Target, Mobilization protein from Streptomyces: MGEERQIGDADLMDIARDEARARALRKSLQRLADNPSGNGALQEMAREVLAGRVGLREALRVGAYSDALGERIAQARQEYEQQSPEERERQRAEAERYLEAQRAEIEQERQEAAERSRGAHHRPRHSGHDWKL

Starting minibinder: SPPPGALSPPERVTAQVVFEILLDDPSRPLRIRKRFLRRNLEFILSLSEDKPRKRRIAEAIIAAP

Co-folded model of the target and the binder:
Amino acid sequence: MGEERQIGDADLMDIARDEARARALRKSLQRLADNPSGNGALQEMAREVLAGRVGLREALRVGAYSDALGERIAQARQEYEQQSPEERERQRAEAERYLEAQRAEIEQERQEAAERSRGAHHRPRHSGHDWKL
Amino acid sequence: SPPPGALSPPERVTAQVVFEILLDDPSRPLRIRKRFLRRNLEFILSLSEDKPRKRRIAEAIIAAP
């Protein structure tokens, strides 16, 4: 079966520099890849990056992708310039809450993994005192 | 209906990462980095932590011969 492998959060750590940002970036790329009504070059870029065929640094050198990103950034800058300081702060706070939510997901996964390890570690118990880490 | 011009929360993270690459990746031509930064400096700083440092780096790129 030739199913295409997609990158995980860890594959984005070098450019994102923390796990929450890596997860958010991967989710953003997934949304672009799955959005048929969006910009076709951005959709293609997202699919190529998620497949691991091109890194995001390398993608920024591809003319069609760079142009599409530039256009999207220009639209966002124009909107930012129209916004009140209060709206800008609301958007910043919303984005911060989003990152906090990604951190919470990661922490929950870590806790669940630890509980599985402790459960397996404790299964042949007599008391648990003599072999705990 | 298309989204408004504003970046969604995950798109803001993408834009942040792109701008950080433009600040610290010498593999792109200097002319291209200068152009993007001149156009977008205040916007990218609005998305960013550590604004004083990032401003200094961006201004050094813009000024480079």
């Amino acid at each position: 079966m030739g199913e295409e492998r997609q990158i995980g959060d860890a594959d984005l750590m070098d450019i994102a520099r923390d796990e929450a940002r890596a997860r958010a970036l991967r989710k953003s790329l997934q949304r672009l890849a799955d959005n048929p009504s969006g910009n076709g070059a951005l959709q293609e870029m997202a699919r190529e990056v998620l497949a691991g065929r091109v890194g995001l640094r390398e993608a920024l050198r591809v003319g069609a992708y760079s142009d599409a990103l530039g256009e999207r950034i220009a639209q966002a800058r124009q909107e930012y310039e129209q916004q009140s300081p209060e709206e800008r702060e609301r958007q910043r706070a919303e984005a911060e809450r989003y990152l906090e939510a990604q951190r919470a997901e990661i922490e929950q996964e870590r806790q669940e993994a630890a509980e599985r390890s402790r459960g397996a570690h404790h299964r042949p118990r007599h008391s648990g005192h003599d072999w705990k880490l | 209906s298309p989204p408004p011009g504003a970046l969604s929360p995950p798109e803001r993270v993408t834009a942040q990462v792109v701008f950080e690459i433009l600040l610290d990746d010498p593999s792109r031509p200097l002319r291209i980095r200068k152009r993007f930064l001149r156009r977008n400096l205040e916007f990218i700083l609005s998305l960013s932590e550590d604004k004083p440092r990032k401003r200094r780096i961006a201004e050094a790129i813009i000024a480079a011969p």

All structures and binding outcomes here are computed predictions, not measurements.

## Step 1

Problem: Would p.Pro10Glu with p.Ser27Arg hurt the binder's grip?

Solution: No, likely no real effect is predicted. In helix 1, Glu10 adds a salt bridge to target Arg31, while loop residue 27 trades a hydrogen bond with target Arg61 for like-charge contact. These may cancel. The start remains the running best.

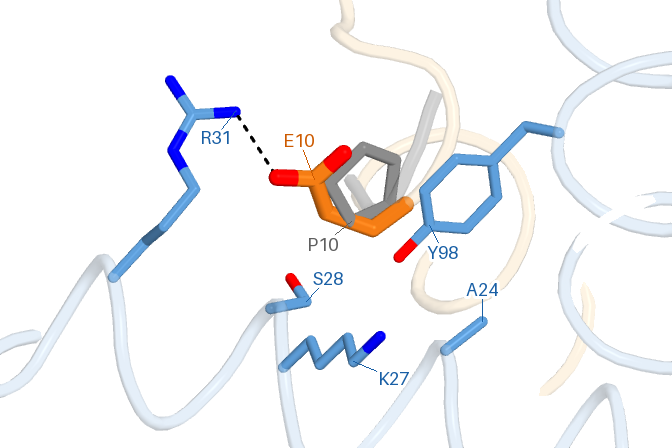
p.Pro10Glu near target Ser28, Arg31 and Tyr98, with the old side chain gray, the new orange and target residues blue. The close-ups each come from a single predicted structure, whose polar contacts are dashed; the description keeps to bonds found in a majority of the models.

## Step 2

Problem: Does p.Val17Ile help or hurt?

Solution: Neither, in the model. This helix 1 position already touches target Ile15 and Leu25. The larger isoleucine also reaches Ala16 and Arg21 without evident benefit, so valine stays.

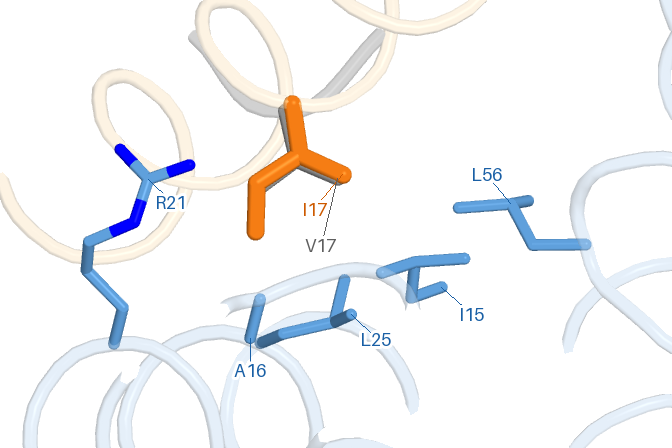
p.Val17Ile among target Ile15, Ala16, Arg21 and Leu25.

## Step 3

Problem: Should p.Val17Ile with p.Asn40Leu enter affinity maturation?

Solution: No; predicted binding falls sharply, and no reliable complex emerges. Since p.Val17Ile alone is neutral, suspicion falls on position 40 in helix 2, where leucine cannot reproduce asparagine's hydrogen bond to target Arg77.

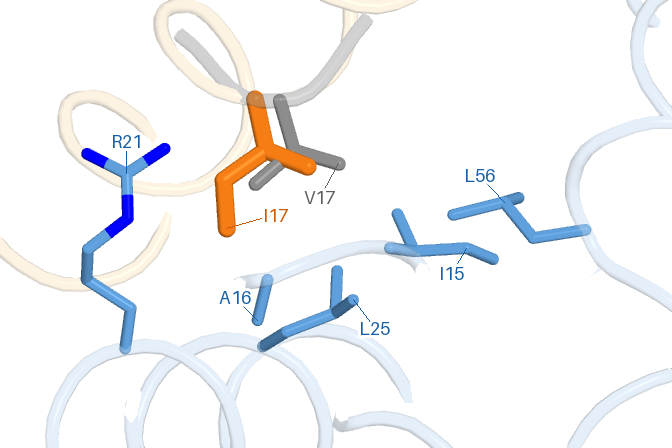
p.Val17Ile beside target Ile15, Leu25 and Leu56.

## Step 4

Problem: Would p.Leu7Tyr with p.Phe43Met weaken binding?

Solution: Yes, it's predicted to hurt badly. Loop residue Leu7 normally rests on target Ala76, and Phe43 in helix 2 lies against target Ile73, Ala76, Arg77 and Tyr80. The variant cannot be placed confidently, and either mutation could be responsible.

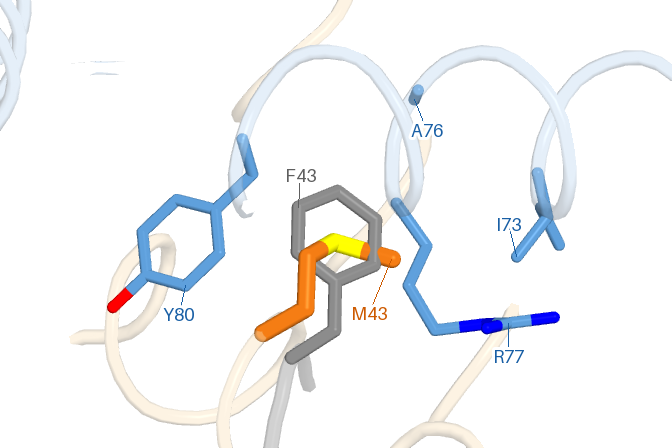
p.Phe43Met against target Ile73, Ala76, Arg77 and Tyr80.

## Step 5

Problem: Does p.Phe36Ile help or hurt?

Solution: It helps predicted binding and joins the running best. Neither side chain at this helix 2 position touches the target steadily. Binder Val18 gains target Ile73 and binder Val17 loses target Leu25, but the contacts do not explain the improvement.

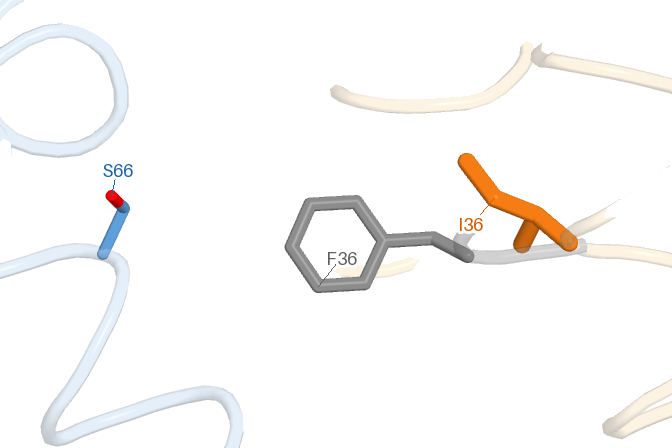
p.Phe36Ile near target Ser66.

## Step 6

Problem: Should p.Pro10Glu with p.Thr14Leu go forward?

Solution: Optional; computed binding seems unaffected, and neither is kept. Glu10 again pairs with target Arg31. In helix 1, Leu14 retains packing on target Leu25 but lacks threonine's hydrogen bond to target Ser28, so one polar contact may simply replace another.

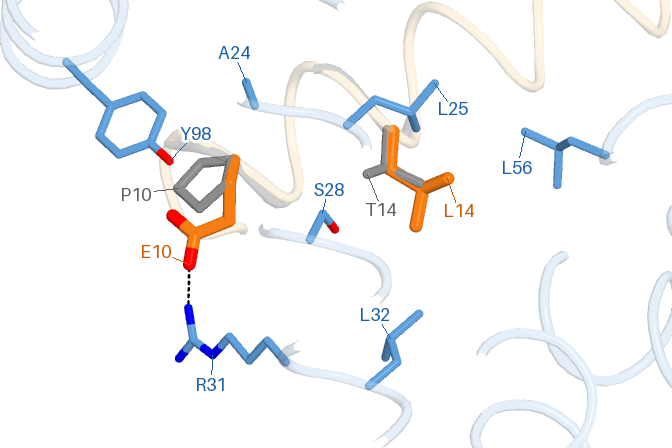
p.Pro10Glu and p.Thr14Leu near target Leu25, Ser28 and Arg31.

## Step 7

Problem: Would p.Pro9Trp with p.Phe43Met hurt binding?

Solution: Yes, a large loss is predicted, with no dependable pose. Pro9 in helix 1 fits against target Glu94, Ala95 and Tyr98, where tryptophan may be too bulky. The recurring p.Phe43Met is also suspect, though not isolated.

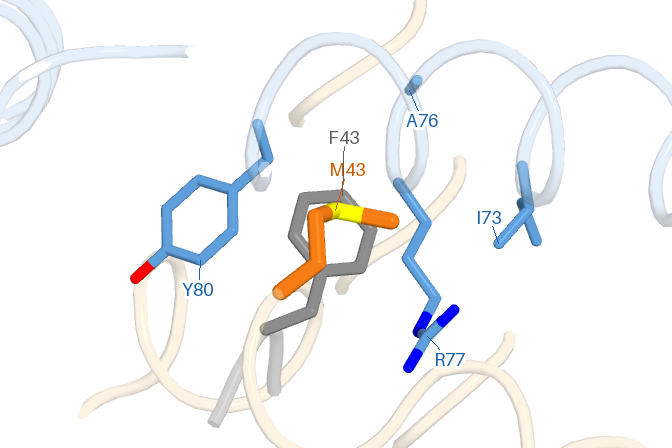
p.Phe43Met beside target Ala76, Arg77 and Tyr80.

## Step 8

Problem: Does p.Pro3Ser help or hurt?

Solution: Neither, by prediction. Serine gives up proline's contact with target Glu79, suggesting that this part of the binder's opening loop contributes little. The running best is unchanged.

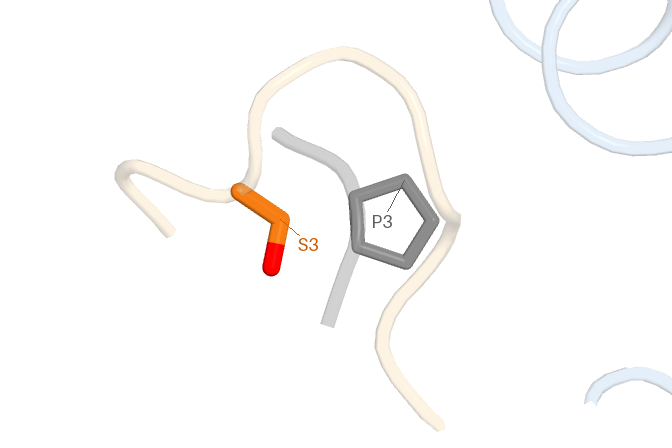
p.Pro3Ser, with the old binder overlaid on the new pose and no target residue close enough to draw.

## Step 9

Problem: Do p.Phe19Tyr and p.Phe43Glu belong in the maturation round?

Solution: No; together they severely undermine modelled binding. Tyr19 in helix 1 preserves contact with target Ile73, but Glu43 lets go of target Ala76, Arg77 and Tyr80. Despite the arginine, this patch appears to prefer a nonpolar ring to a negative charge.

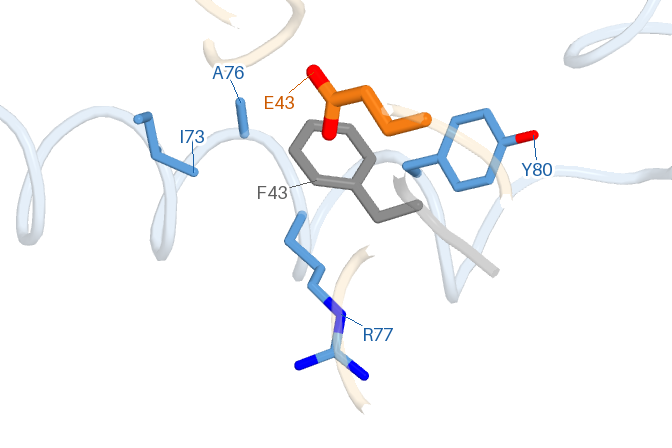
p.Phe43Glu near target Ile73, Ala76, Arg77 and Tyr80.

## Step 10

Problem: Would p.Phe43Gln alone loosen the binder's hold?

Solution: Yes, it's predicted to hurt greatly. Glutamine still touches target Arg77 and Tyr80 but loses Ala76, and binder Val18 leaves target Ile73. This isolates position 43: a flexible polar chain apparently cannot replace the broad aromatic face.

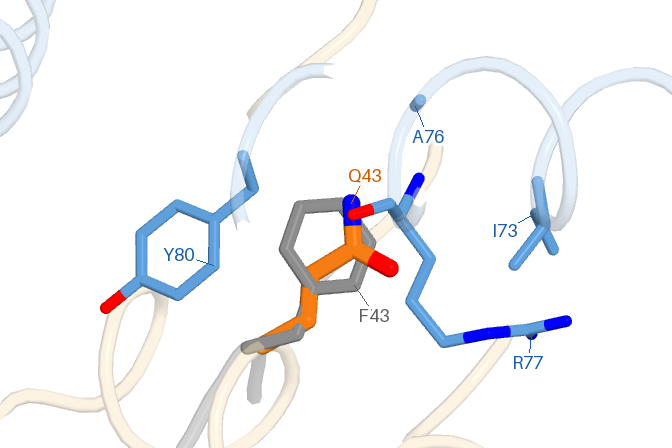
p.Phe43Gln facing target Ala76, Arg77 and Tyr80.

## Step 11

Problem: Does p.Phe19Asp with p.Leu22Ile help or hurt?

Solution: It hurts predicted binding heavily. In helix 1, position 19 loses target Ile73, and position 22 loses its faint touch on target Leu60. Placing a charge beside a hydrophobic surface is plausibly costly, but the two effects cannot be separated.

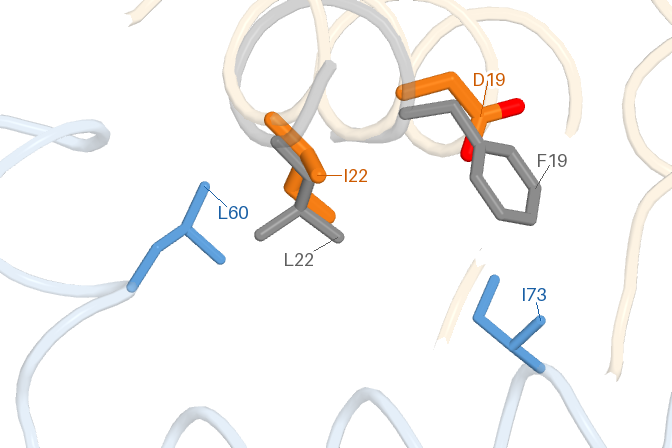
p.Phe19Asp and p.Leu22Ile near target Leu60 and Ile73.

## Step 12

Problem: Should p.Thr14Leu with p.Ile44Leu advance?

Solution: Yes; the pair boosts computed binding and enters the running best. In helix 2, Leu44 reaches target Ile73, where isoleucine had no stable contact, while binder Val18 and Phe19 leave that residue. Leu14 forfeits the hydrogen bond to target Ser28 but stays on target Leu25, joined by binder Val13 and Val17. Hydrophobic repacking may explain the gain, although neither mutation is tested alone.

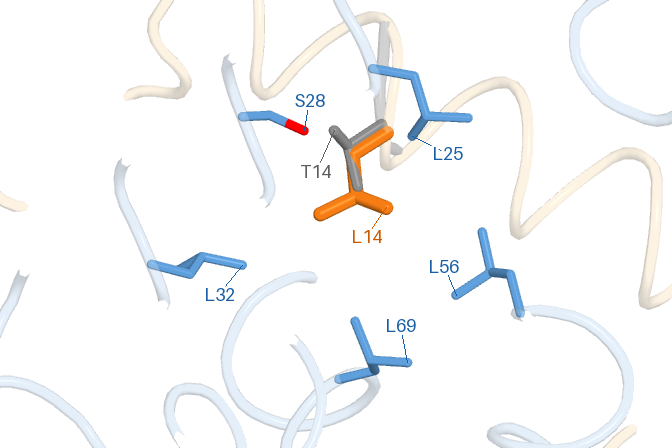
p.Thr14Leu among target Leu25, Ser28, Leu32, Leu56 and Leu69.

## Step 13

Problem: Would p.Pro10Leu with p.Phe43Gly hurt binding?

Solution: Yes, a steep drop is expected. Leu10 adds contacts with target Lys27 and Arg31, but Gly43, lacking a side chain, only grazes target Arg77. Losing the ring probably dominates, consistent with step 10.

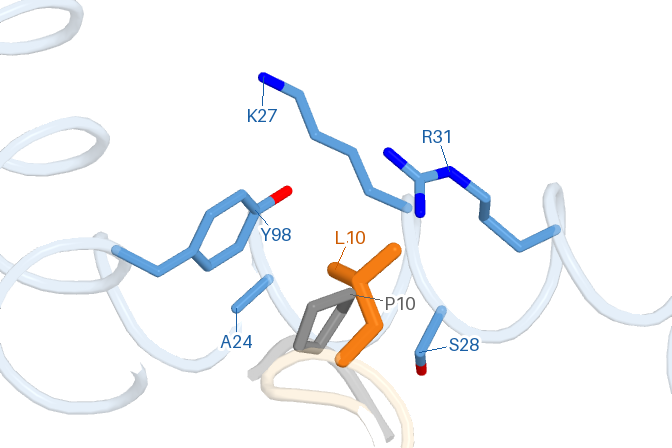
p.Pro10Leu beside target Lys27, Ser28, Arg31 and Tyr98.

## Step 14

Problem: Does p.Gln16Glu with p.Arg28Ile help or hurt?

Solution: It helps in the model, and both join the running best. Glu16 in helix 1 turns a hydrogen bond with target Arg21 into a salt bridge. Loop residue Ile28 loses a hydrogen bond to the backbone of target Leu60 but still lies against Leu60 and Arg61, while binder Asp25 gains a salt bridge to target Arg57. Both mutations make the binder less positive, which may suit this arginine-rich surface.

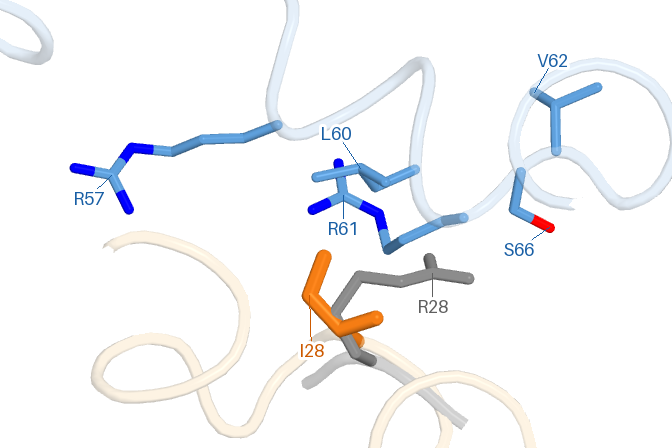
p.Arg28Ile near target Arg57, Leu60 and Arg61.

## Step 15

Problem: Should p.Arg12Ala with p.Arg39Met enter affinity maturation?

Solution: Optional; predicted binding holds level, so both arginines stay. Ala12 in helix 1 loses contact with target Ala95. Met39 in helix 2 keeps a backbone hydrogen bond to target Arg77 while removing a like charge, perhaps offsetting that loss.

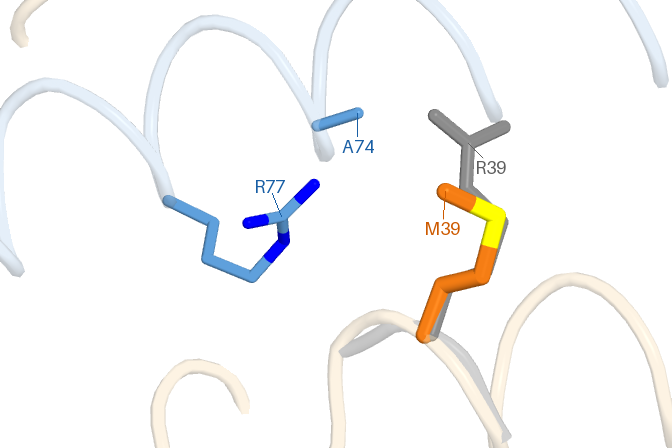
p.Arg39Met beside target Ala74 and Arg77.

## Step 16

Problem: Would p.Glu11Asp with p.Glu16Pro weaken binding?

Solution: Yes, it's predicted to hurt. Asp11 in helix 1 maintains the salt bridge to target Arg72, but binder Gly5 and Ala6 lose their backbone hydrogen bonds to it. Pro16 abandons the salt bridge to target Arg21 and may distort the helix. Either mutation could contribute.

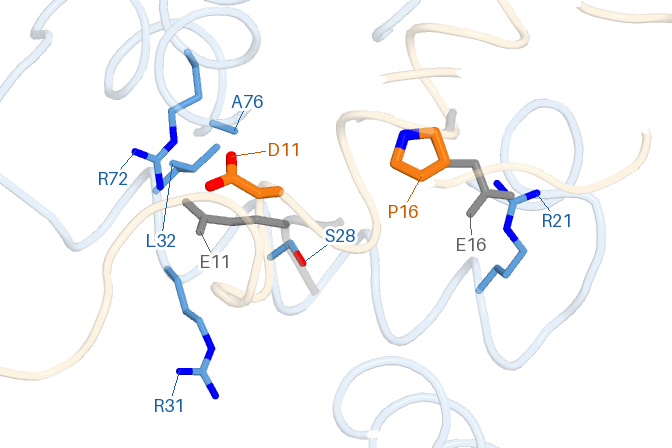
p.Glu11Asp and p.Glu16Pro near target Arg21 and Arg72.

## Step 17

Problem: Does p.Leu14Ala with p.Glu20Asp help or hurt?

Solution: Neither, as modelled, and the pair is not kept. Ala14 loses target Leu56 and only brushes Leu25 and Ser28. The shorter Asp20 in helix 1 pairs with target Arg21 but no longer Arg17. The lost contacts seem dispensable.

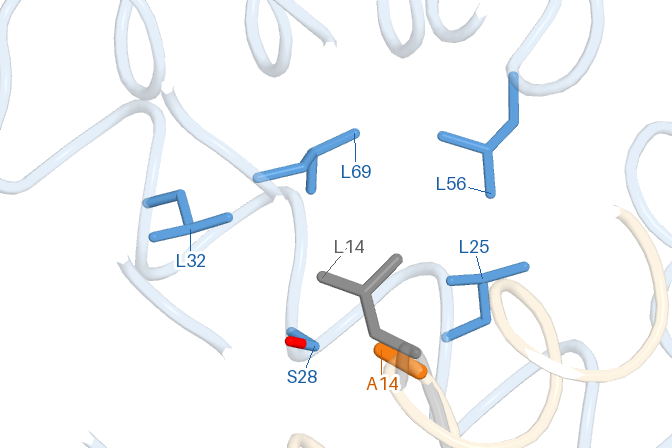
p.Leu14Ala among target Leu25, Ser28 and Leu56.

## What the predictions favor

The overall best design, from step 14, carries p.Thr14Leu, p.Gln16Glu, p.Arg28Ile, p.Phe36Ile and p.Ile44Leu. It is predicted to bind far better than the start, with a confidently modelled interface.

Final sequence: SPPPGALSPPERVLAEVVFEILLDDPSIPLRIRKRILRRNLEFLLSLSEDKPRKRRIAEAIIAAP

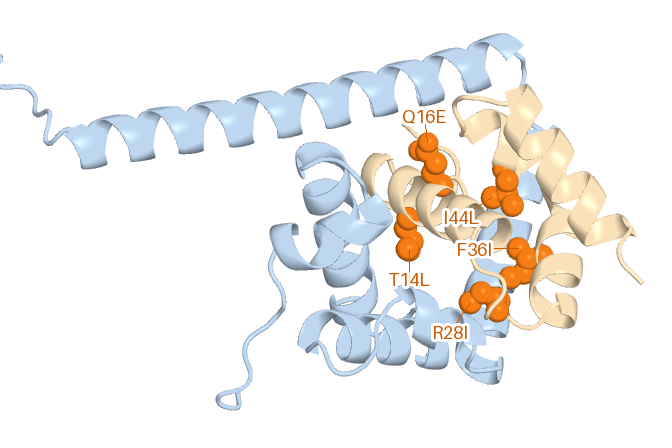
The final complex, with the target pale blue, the binder pale orange and side chains that differ from the start as orange spheres.

The predictions favor a hydrophobic center. In binder helix 2, that means aromatic Phe43 against target Ile73, Ala76, Arg77 and Tyr80, aliphatic Ile36 and Leu44 nearby, and Asn40 hydrogen bonding to target Arg77. In helix 1, nonpolar Val17, Val18 and Ile21 cover target Ile15, Leu25 and Leu60, while binder positions 10, 14 and 17 tolerate some variation.

Around that center, they favor acidic side chains facing target arginines: Glu11 with Arg72, Glu16 and Glu20 with Arg21, and Asp25 with Arg57, alongside uncharged binder Ile28.

The clearest thing to avoid is replacing binder Phe43, since every variant lacking it is predicted to be far worse. Paired mutations also argue, less directly, against leucine at binder position 40, aspartate at 19 and proline at 16.